# Designing a minibinder against TsaE

This site poses a problem of mixed chemistry: acidic side chains, which favor water or a positive partner, lie beside tyrosines and aliphatic groups, which favor cover. A binder has to accommodate both. The target is the tRNA threonylcarbamoyladenosine biosynthesis protein TsaE from Thermonema, and the binder has 65 residues. Every structure and binding outcome here is computed rather than measured.

Target sequence: MAIQISCTSLKDLPHVVEQVFDISEGIVVWALDGDLGAGKTTFLQAAGKHLGIAEAIQSPTFSLVNEYRLPSGAPVYHFDFYRINTPEEALDIGVEEYFYSGARCWIEWASCIEPYLPVPRLSIHIRRRENEERIFEIERYE

Starting binder: PETKTVRIGGRTFTIDLRSDAEYYESLRRLREAIAELVRASSDPAKVNREAAEGFRQIREARAAR

The two are predicted to dock like this:
Amino acid sequence: MAIQISCTSLKDLPHVVEQVFDISEGIVVWALDGDLGAGKTTFLQAAGKHLGIAEAIQSPTFSLVNEYRLPSGAPVYHFDFYRINTPEEALDIGVEEYFYSGARCWIEWASCIEPYLPVPRLSIHIRRRENEERIFEIERYE
Amino acid sequence: PETKTVRIGGRTFTIDLRSDAEYYESLRRLREAIAELVRASSDPAKVNREAAEGFRQIREARAAR
């Protein structure tokens, strides 16, 4: 069952992030989808701030994955599959090692590798509405 | 070597490294088996950690070819 959250401006984003963490119930693999410009990376930047990650989250430009560190020293892996040509390319870089590691994984354009997404995971779909509004549709897959 | 063997959740799995088709099919079967092992386990986190190590070993074996 999907839960919808409305975000009317960037000022609401920290509150949206808190709600998503609550809905996640500890699921660390997050699959994000939405059209270009929907706010996937902006949302992850806010999530990174919430967790105390010192570095600003940026989508990978030439690689498929960037690594960040939580204050605890634990890794956070950020994937962006926008430029992938076939889902099997994800297998060739070994995404399953990351997805099963227990580490937090944030996956942009996750539908591009749908057959290989793990369970449990949190699905986050972001749709643009008028006047800068975003609708976040959240669902746990268990 | 044409195969790689890994141990996850007390079970042994053999991964075919010969062709892309055989390799991807072996991985698919492994993912299904891991899901089954996780559902049946009293310690799913341990099964997942072993799976991650297994996938790491498989990728290394595949890259070495």
């Amino acid at each position: 069952m999907a839960i919808q959250i409305s975000c009317t401006s960037l000022k609401d984003l920290p509150h949206v992030v808190e709600q998503v963490f609550d809905i996640s119930e500890g699921i660390v693999v997050w699959a994000l989808d939405g059209d270009l410009g929907a706010g996937k990376t902006t949302f992850l930047q806010a999530a990174g701030k919430h967790l105390g990650i010192a570095e600003a989250i940026q989508s990978p430009t030439f690689s498929l994955v960037n690594e960040y560190r939580l204050p605890s020293g634990a890794p956070v892996y950020h994937f962006d599959f926008y430029r992938i040509n076939t889902p099997e390319e994800a297998l060739d870089i070994g995404v399953e090692e990351y997805f099963y590691s227990g580490a937090r994984c944030w996956i942009e354009w996750a539908s591009c590798i749908e057959p290989y997404l793990p369970v449990p995971r949190l699905s986050i779909h972001i749709r643009r509405r008028e006047n800068e509004e975003r609708i976040f549709e959240i669902e746990r897959y268990e | 070597p044409e195969t790689k063997t890994v141990r996850i959740g007390g079970r042994t799995f053999t991964i075919d490294l010969r062709s892309d088709a055989e390799y991807y099919e072996s991985l698919r079967r492994l993912r299904e088996a891991i899901a089954e092992l996780v559902r049946a386990s009293s310690d799913p986190a341990k099964v997942n950690r072993e799976a991650a190590e297994g996938f790491r070993q498989i990728r290394e074996a595949r890259a070495a070819r």

On the binder's helix 1, Tyr24 and Leu27 lie against target Leu91, Arg31 forms a salt bridge with target Glu96, and Ile34 touches target Tyr100. On helix 2, Ala51, Ala52 and Phe55 also meet Tyr100, while Arg56 and Arg59 reach target Glu97 and Gly94, respectively.

Each mutant carries one swap in the binder and is compared with the incumbent, the best design so far.

## The helix 1 face

Problem: Is the Ile34Phe mutant, on helix 1, predicted to bind worse than the incumbent?

Solution: Yes, far worse. Ile34 rests against target Tyr100, but with phenylalanine the binder finds no reliable placement. The rigid ring is probably too bulky here, and isoleucine stays.

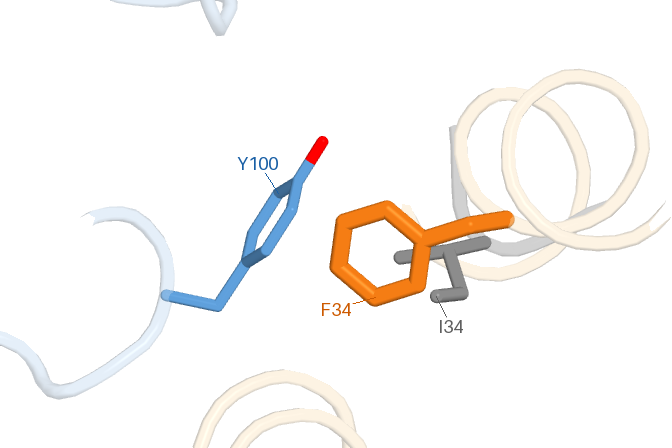
Ile34Phe near target Tyr100, with the old side chain gray, the new one orange and target residues blue. In every panel, a dashed line is a polar contact in that particular model; the text counts only contacts that most of the models share.

Problem: Which way does predicted binding move with Ala35Glu, on helix 1?

Solution: Sharply upward. Alanine makes no lasting contact, whereas glutamate lies against target Tyr100 and Val119 and hydrogen-bonds to Tyr100 and the Val119 backbone. Its reach and acceptor oxygens plausibly anchor this edge of the site. Binder Arg31 also gains Tyr100 and Asn48 gains target Ser101, while Ala51 and Ala52 leave Tyr100. This mutant becomes the incumbent.

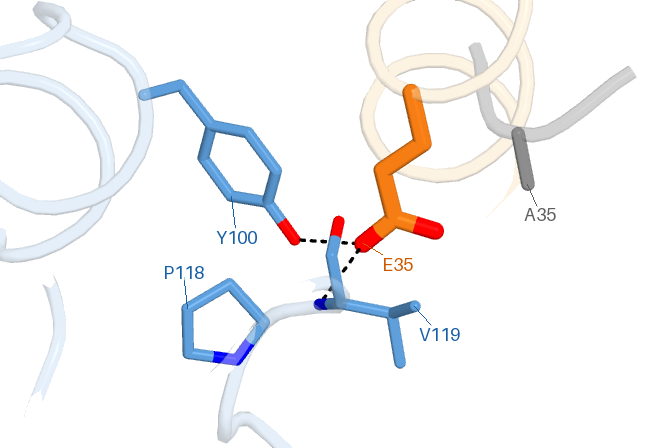
Ala35Glu with target Tyr100, Pro118 and Val119.

Problem: Is Tyr24Arg, early in helix 1, tolerated without loss of predicted affinity?

Solution: No, much is lost. Tyr24 covers target Glu88 and Leu91 and hydrogen-bonds to Asp92; the arginine mutant yields no convincing complex. Although a positive charge looks suited to these acids, it apparently cannot replace a ring that both covers leucine and positions a hydroxyl. Tyrosine stays.

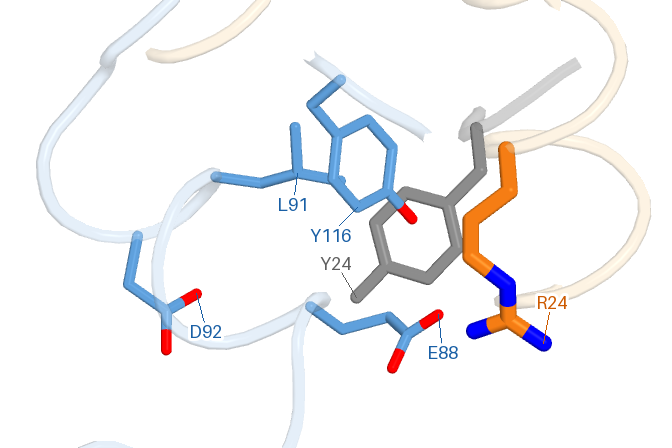
Tyr24Arg with target Glu88, Leu91, Asp92 and Tyr116.

## Helix 2 and the target's acidic stretch

Problem: How does Ala52Val, on helix 2, compare with the incumbent?

Solution: It is predicted to underperform by a wide margin and is dropped. Ala52 now sits against target Glu97 and Ser101, while valine touches Glu97 and Tyr100. Binder Arg31 gains a hydrogen bond to the target's Pro115 backbone but loses Tyr100, Asn48 loses Ser101, and Phe55 loses Glu97. The added bulk seems to shift a close-fitting helix.

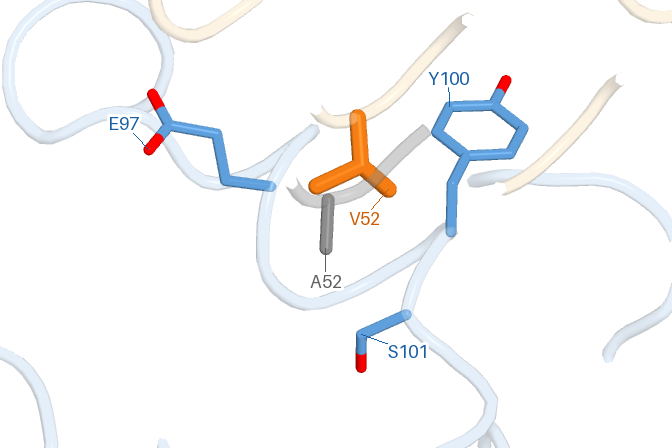
Ala52Val with target Glu97, Tyr100 and Ser101.

Problem: Is Phe55Leu, on helix 2, expected to bind worse than the incumbent?

Solution: Yes, much worse. Phe55 spreads across target Glu96, Glu97 and Tyr100, and with leucine no dependable binding mode emerges. Leucine is hydrophobic too, but probably lacks the broad, flat face this patch needs. Phenylalanine stays.

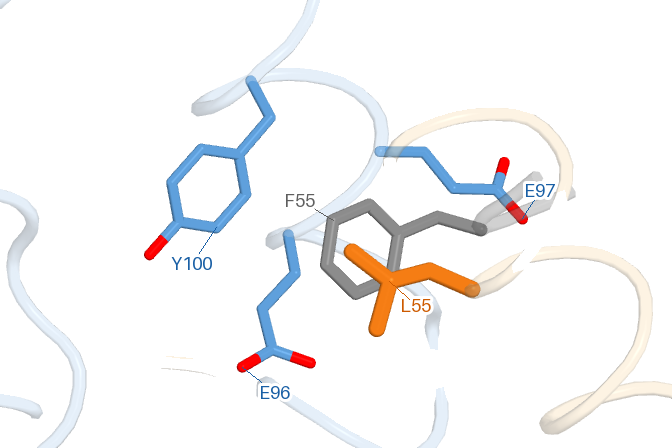
Phe55Leu with target Glu96, Glu97 and Tyr100.

Problem: In which direction does computed binding move with Arg56His, on helix 2?

Solution: Steeply downward, so arginine stays. Histidine keeps arginine's contact with target Glu97 and even adds a hydrogen bond. However, binder Arg31 and Glu35 lose Tyr100, and Ala51 and Ala52 return to it. A shorter, mostly neutral side chain may suit the acid less well, and the new bond appears not to repay the rearrangement.

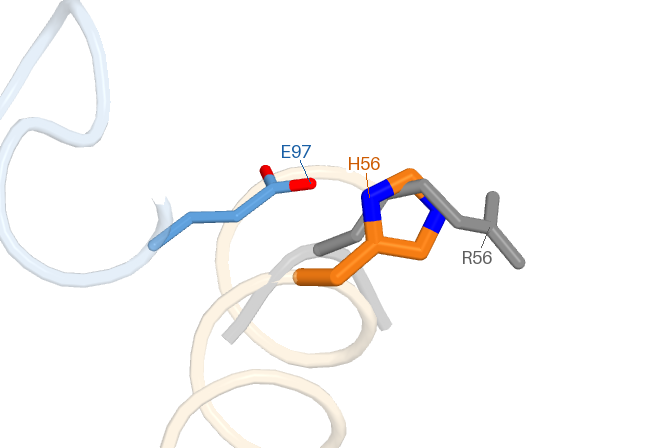
Arg56His with target Glu97.

Problem: Does predicted affinity survive Gln57Glu, on helix 2?

Solution: Yes, and it even improves. Neither residue steadily touches the target, so contacts do not explain the gain. Glutamate might stabilize the helix by pairing with nearby binder arginines, but that is conjecture. This mutant becomes the incumbent.

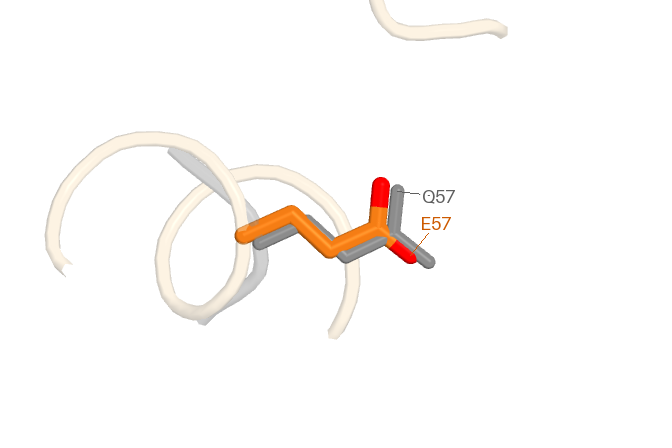
Gln57Glu, with no target residue near enough to draw.

Problem: How does Arg59Lys, late in helix 2, fare against the incumbent?

Solution: It is expected to fall far short and is set aside. In the incumbent, Arg59 forms a salt bridge with target Glu97, and lysine preserves it. Yet binder Glu35 loses its hold on Tyr100 and its hydrogen bond to the Val119 backbone. Charge alone seems insufficient; arginine's length and flat tip may help orient the whole binder.

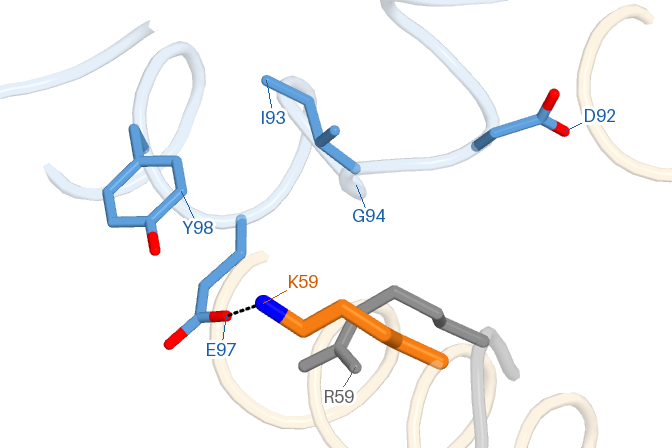
Arg59Lys with target Asp92, Ile93, Gly94, Glu97 and Tyr98.

Problem: With Glu57 now in place, is Phe55Leu predicted to bind worse than the incumbent?

Solution: Yes, again far worse. The ring's fit against target Glu96, Glu97 and Tyr100 gives way to an uncertain placement. Glu57 does not rescue leucine, so Phe55 remains.

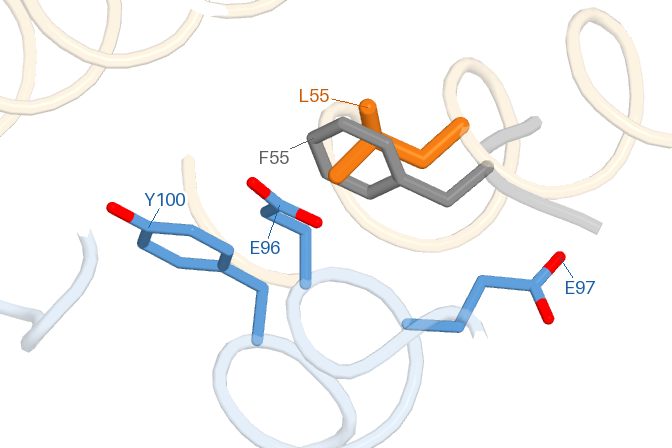
Phe55Leu in the Glu57 background, with target Glu96, Glu97 and Tyr100.

## Across both helices

Problem: Where does predicted binding go with Arg29Lys, on helix 1?

Solution: Nowhere; it stays about flat. Neither side chain holds a target contact, and the charge is unchanged, which probably makes the swap harmless. The incumbent keeps arginine.

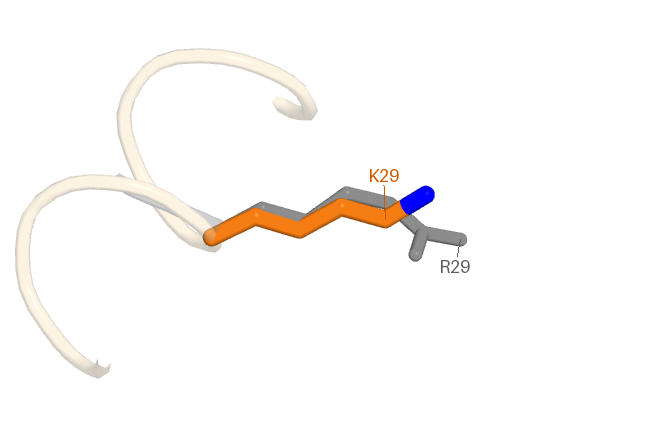
Arg29Lys, with no target residue within drawing range.

Problem: Is Ile34Val, on helix 1, tolerated without loss of computed affinity?

Solution: Yes, and predicted affinity rises. Valine still touches target Tyr100, and binder Arg59 gains contact with target Ile93. Removing one carbon while keeping the branch beside the backbone may let the binder settle more comfortably. This mutant becomes the incumbent.

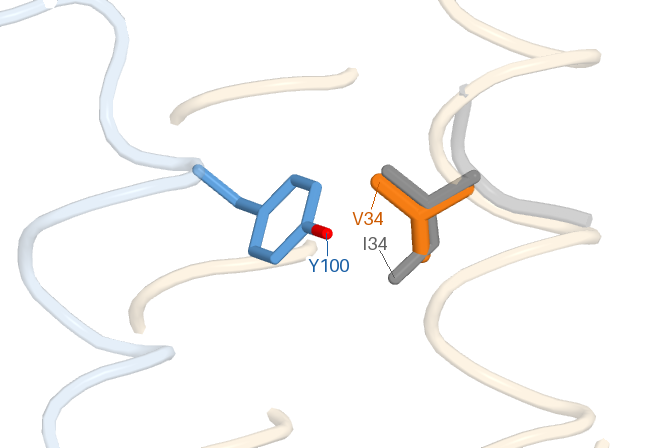
Ile34Val with target Tyr100.

Problem: How does Phe55Tyr, on helix 2, measure up to the incumbent?

Solution: It is predicted to do far worse and is rejected. Phenylalanine fits against target Glu96, Glu97 and Tyr100, but tyrosine leaves the complex ill-defined. An aromatic ring is apparently not enough: the added hydroxyl may clash or be buried without a partner.

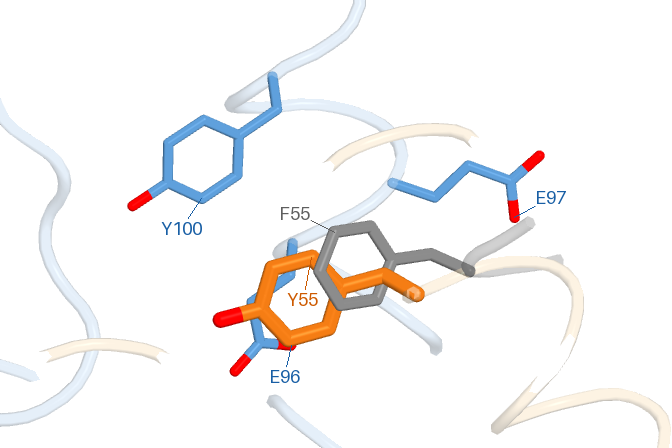
Phe55Tyr with target Glu96, Glu97 and Tyr100.

Problem: Is Ala52Leu, on helix 2, modelled as a worse binder than the incumbent?

Solution: Yes, by a wide margin. Alanine nestles against target Glu97 and Ser101, whereas leucine produces no trustworthy arrangement. Together with valine, this suggests there is little spare room. Alanine stays.

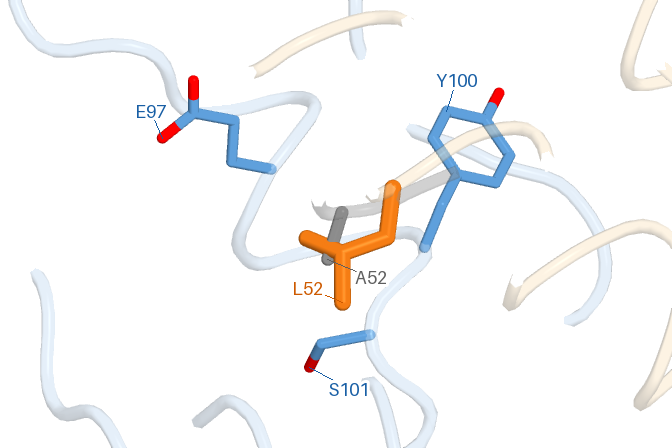
Ala52Leu with target Glu97, Tyr100 and Ser101.

Problem: Which way does expected binding shift with Val34Leu, on helix 1?

Solution: Far downward, so valine stays. Leucine still touches target Tyr100, but binder Arg31 and Glu35 lose that residue, including Glu35's hydrogen bond to it. Since isoleucine is the same size and serves reasonably well, shape probably matters: leucine branches farther out and may displace its neighbors from the ring.

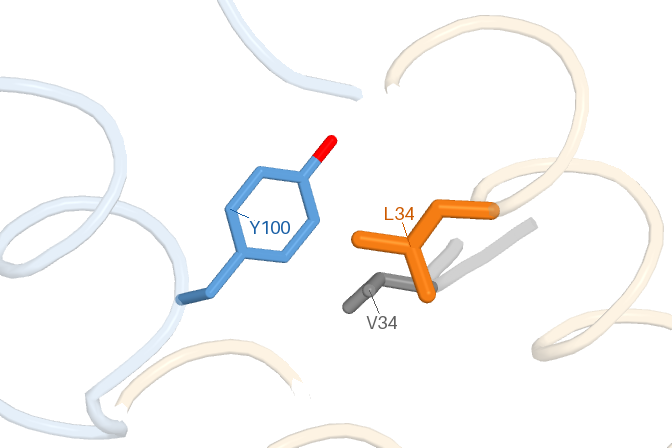
Val34Leu with target Tyr100.

## Along helix 2

Problem: Can position 52 take Ala52Ser without loss of predicted affinity?

Solution: Yes, with affinity about unchanged. Serine keeps the contact with target Ser101 and hydrogen-bonds to the backbone of Glu97, which alanine simply rests against. Meanwhile, binder Asn48 loses its hydrogen bond to the Tyr100 backbone. Serine seems small enough to fit, and the gain and loss may cancel. The incumbent keeps alanine.

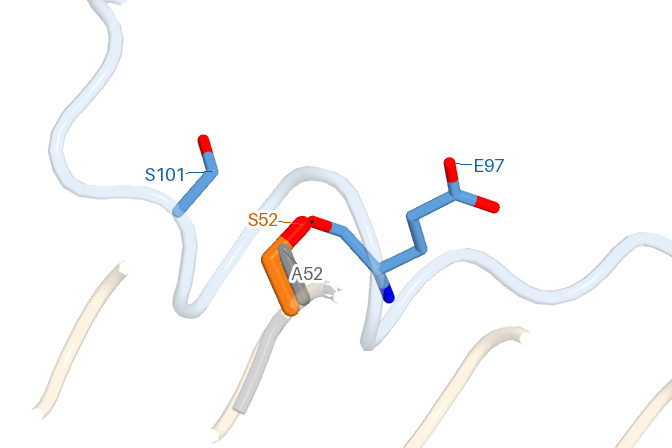
Ala52Ser with target Glu97 and Ser101.

Problem: How does Phe55Met compare with the incumbent?

Solution: It is predicted to trail badly and is discarded. Replacing the ring that spans target Glu96, Glu97 and Tyr100 leaves no credible docking. With leucine and tyrosine also faring poorly, the position appears to need a flat, rigid side chain with a nonpolar tip.

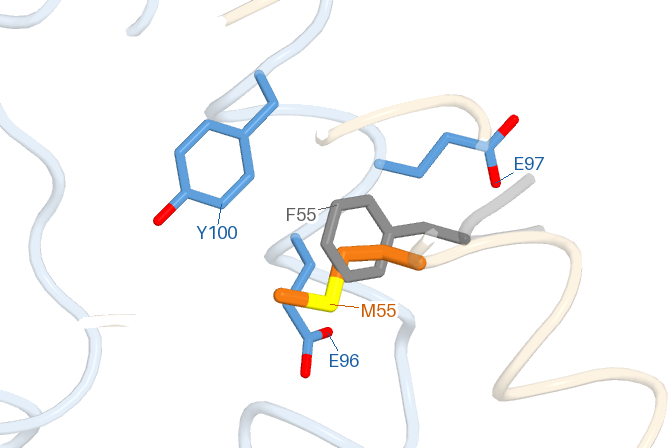
Phe55Met with target Glu96, Glu97 and Tyr100.

Problem: Is Asn48Asp, early in helix 2, expected to bind worse than the incumbent?

Solution: Yes, far worse. Asn48 hydrogen-bonds to the target's Tyr100 backbone and lies against Tyr100, Ser101 and Gly102. With aspartate, the binder has no settled position. The shape is similar, but aspartate lacks the amide donor and brings negative charge to an acidic site, and either could be responsible. Asparagine stays.

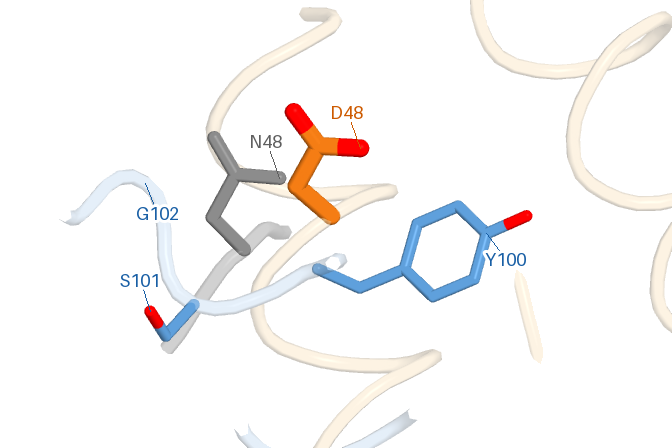
Asn48Asp with target Tyr100, Ser101 and Gly102.

Problem: In which direction does modelled binding move with Arg56Tyr, on helix 2?

Solution: Downward, though less steeply than with histidine. Tyrosine touches target Glu97 as arginine does, but binder Leu27 loses target Leu91. Both ring replacements give up a flexible, positive side chain beside an acid, which may explain their losses. Arginine stays.

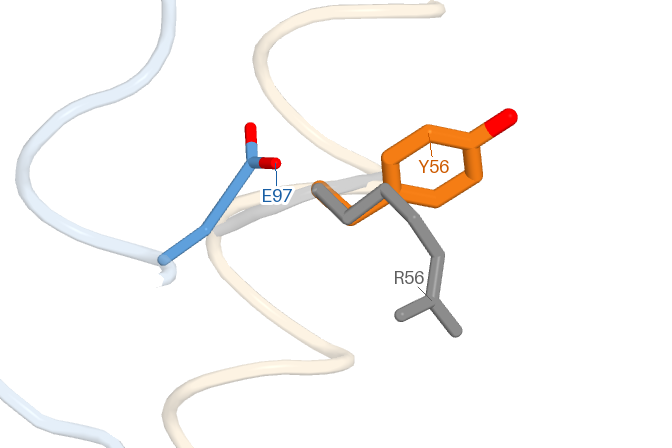
Arg56Tyr with target Glu97.

## What this target wants

The best design carries Ile34Val, Ala35Glu and Gln57Glu. It has a confidently modelled interface and is predicted to bind far better than the starting binder.

Final binder: PETKTVRIGGRTFTIDLRSDAEYYESLRRLREAVEELVRASSDPAKVNREAAEGFREIREARAAR

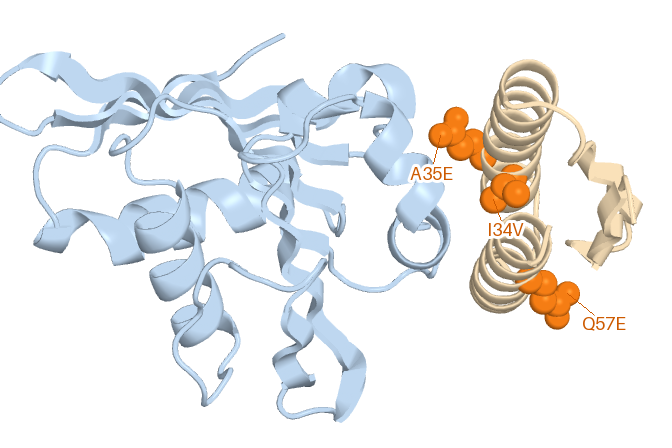
The final complex, with the target pale blue, the binder pale orange and side chains that differ from the start as orange spheres.

The predictions favor a binder that surrounds target Tyr100. Position 34 does best with compact valine, 35 with a glutamate that hydrogen-bonds to Tyr100 and the Val119 backbone, 48 with a neutral amide, and 55 with phenylalanine. Position 52 needs to stay small, as alanine or serine.

Along the acidic stretch, the models favor tyrosine at 24 and arginine at 56 and 59. Binder Leu27 on target Leu91 and Arg31 paired with target Glu96 complete the interface, though neither is varied here. Away from the contacts, glutamate is preferred at 57, and arginine or lysine serves at 29.

The predictions argue against leucine or phenylalanine at 34, valine or leucine at 52, arginine at 24, aspartate at 48, histidine or tyrosine at 56, lysine at 59, and every replacement tried for Phe55. Judge a swap by the whole interface, because it can keep its own contact while loosening the grip on Tyr100 elsewhere.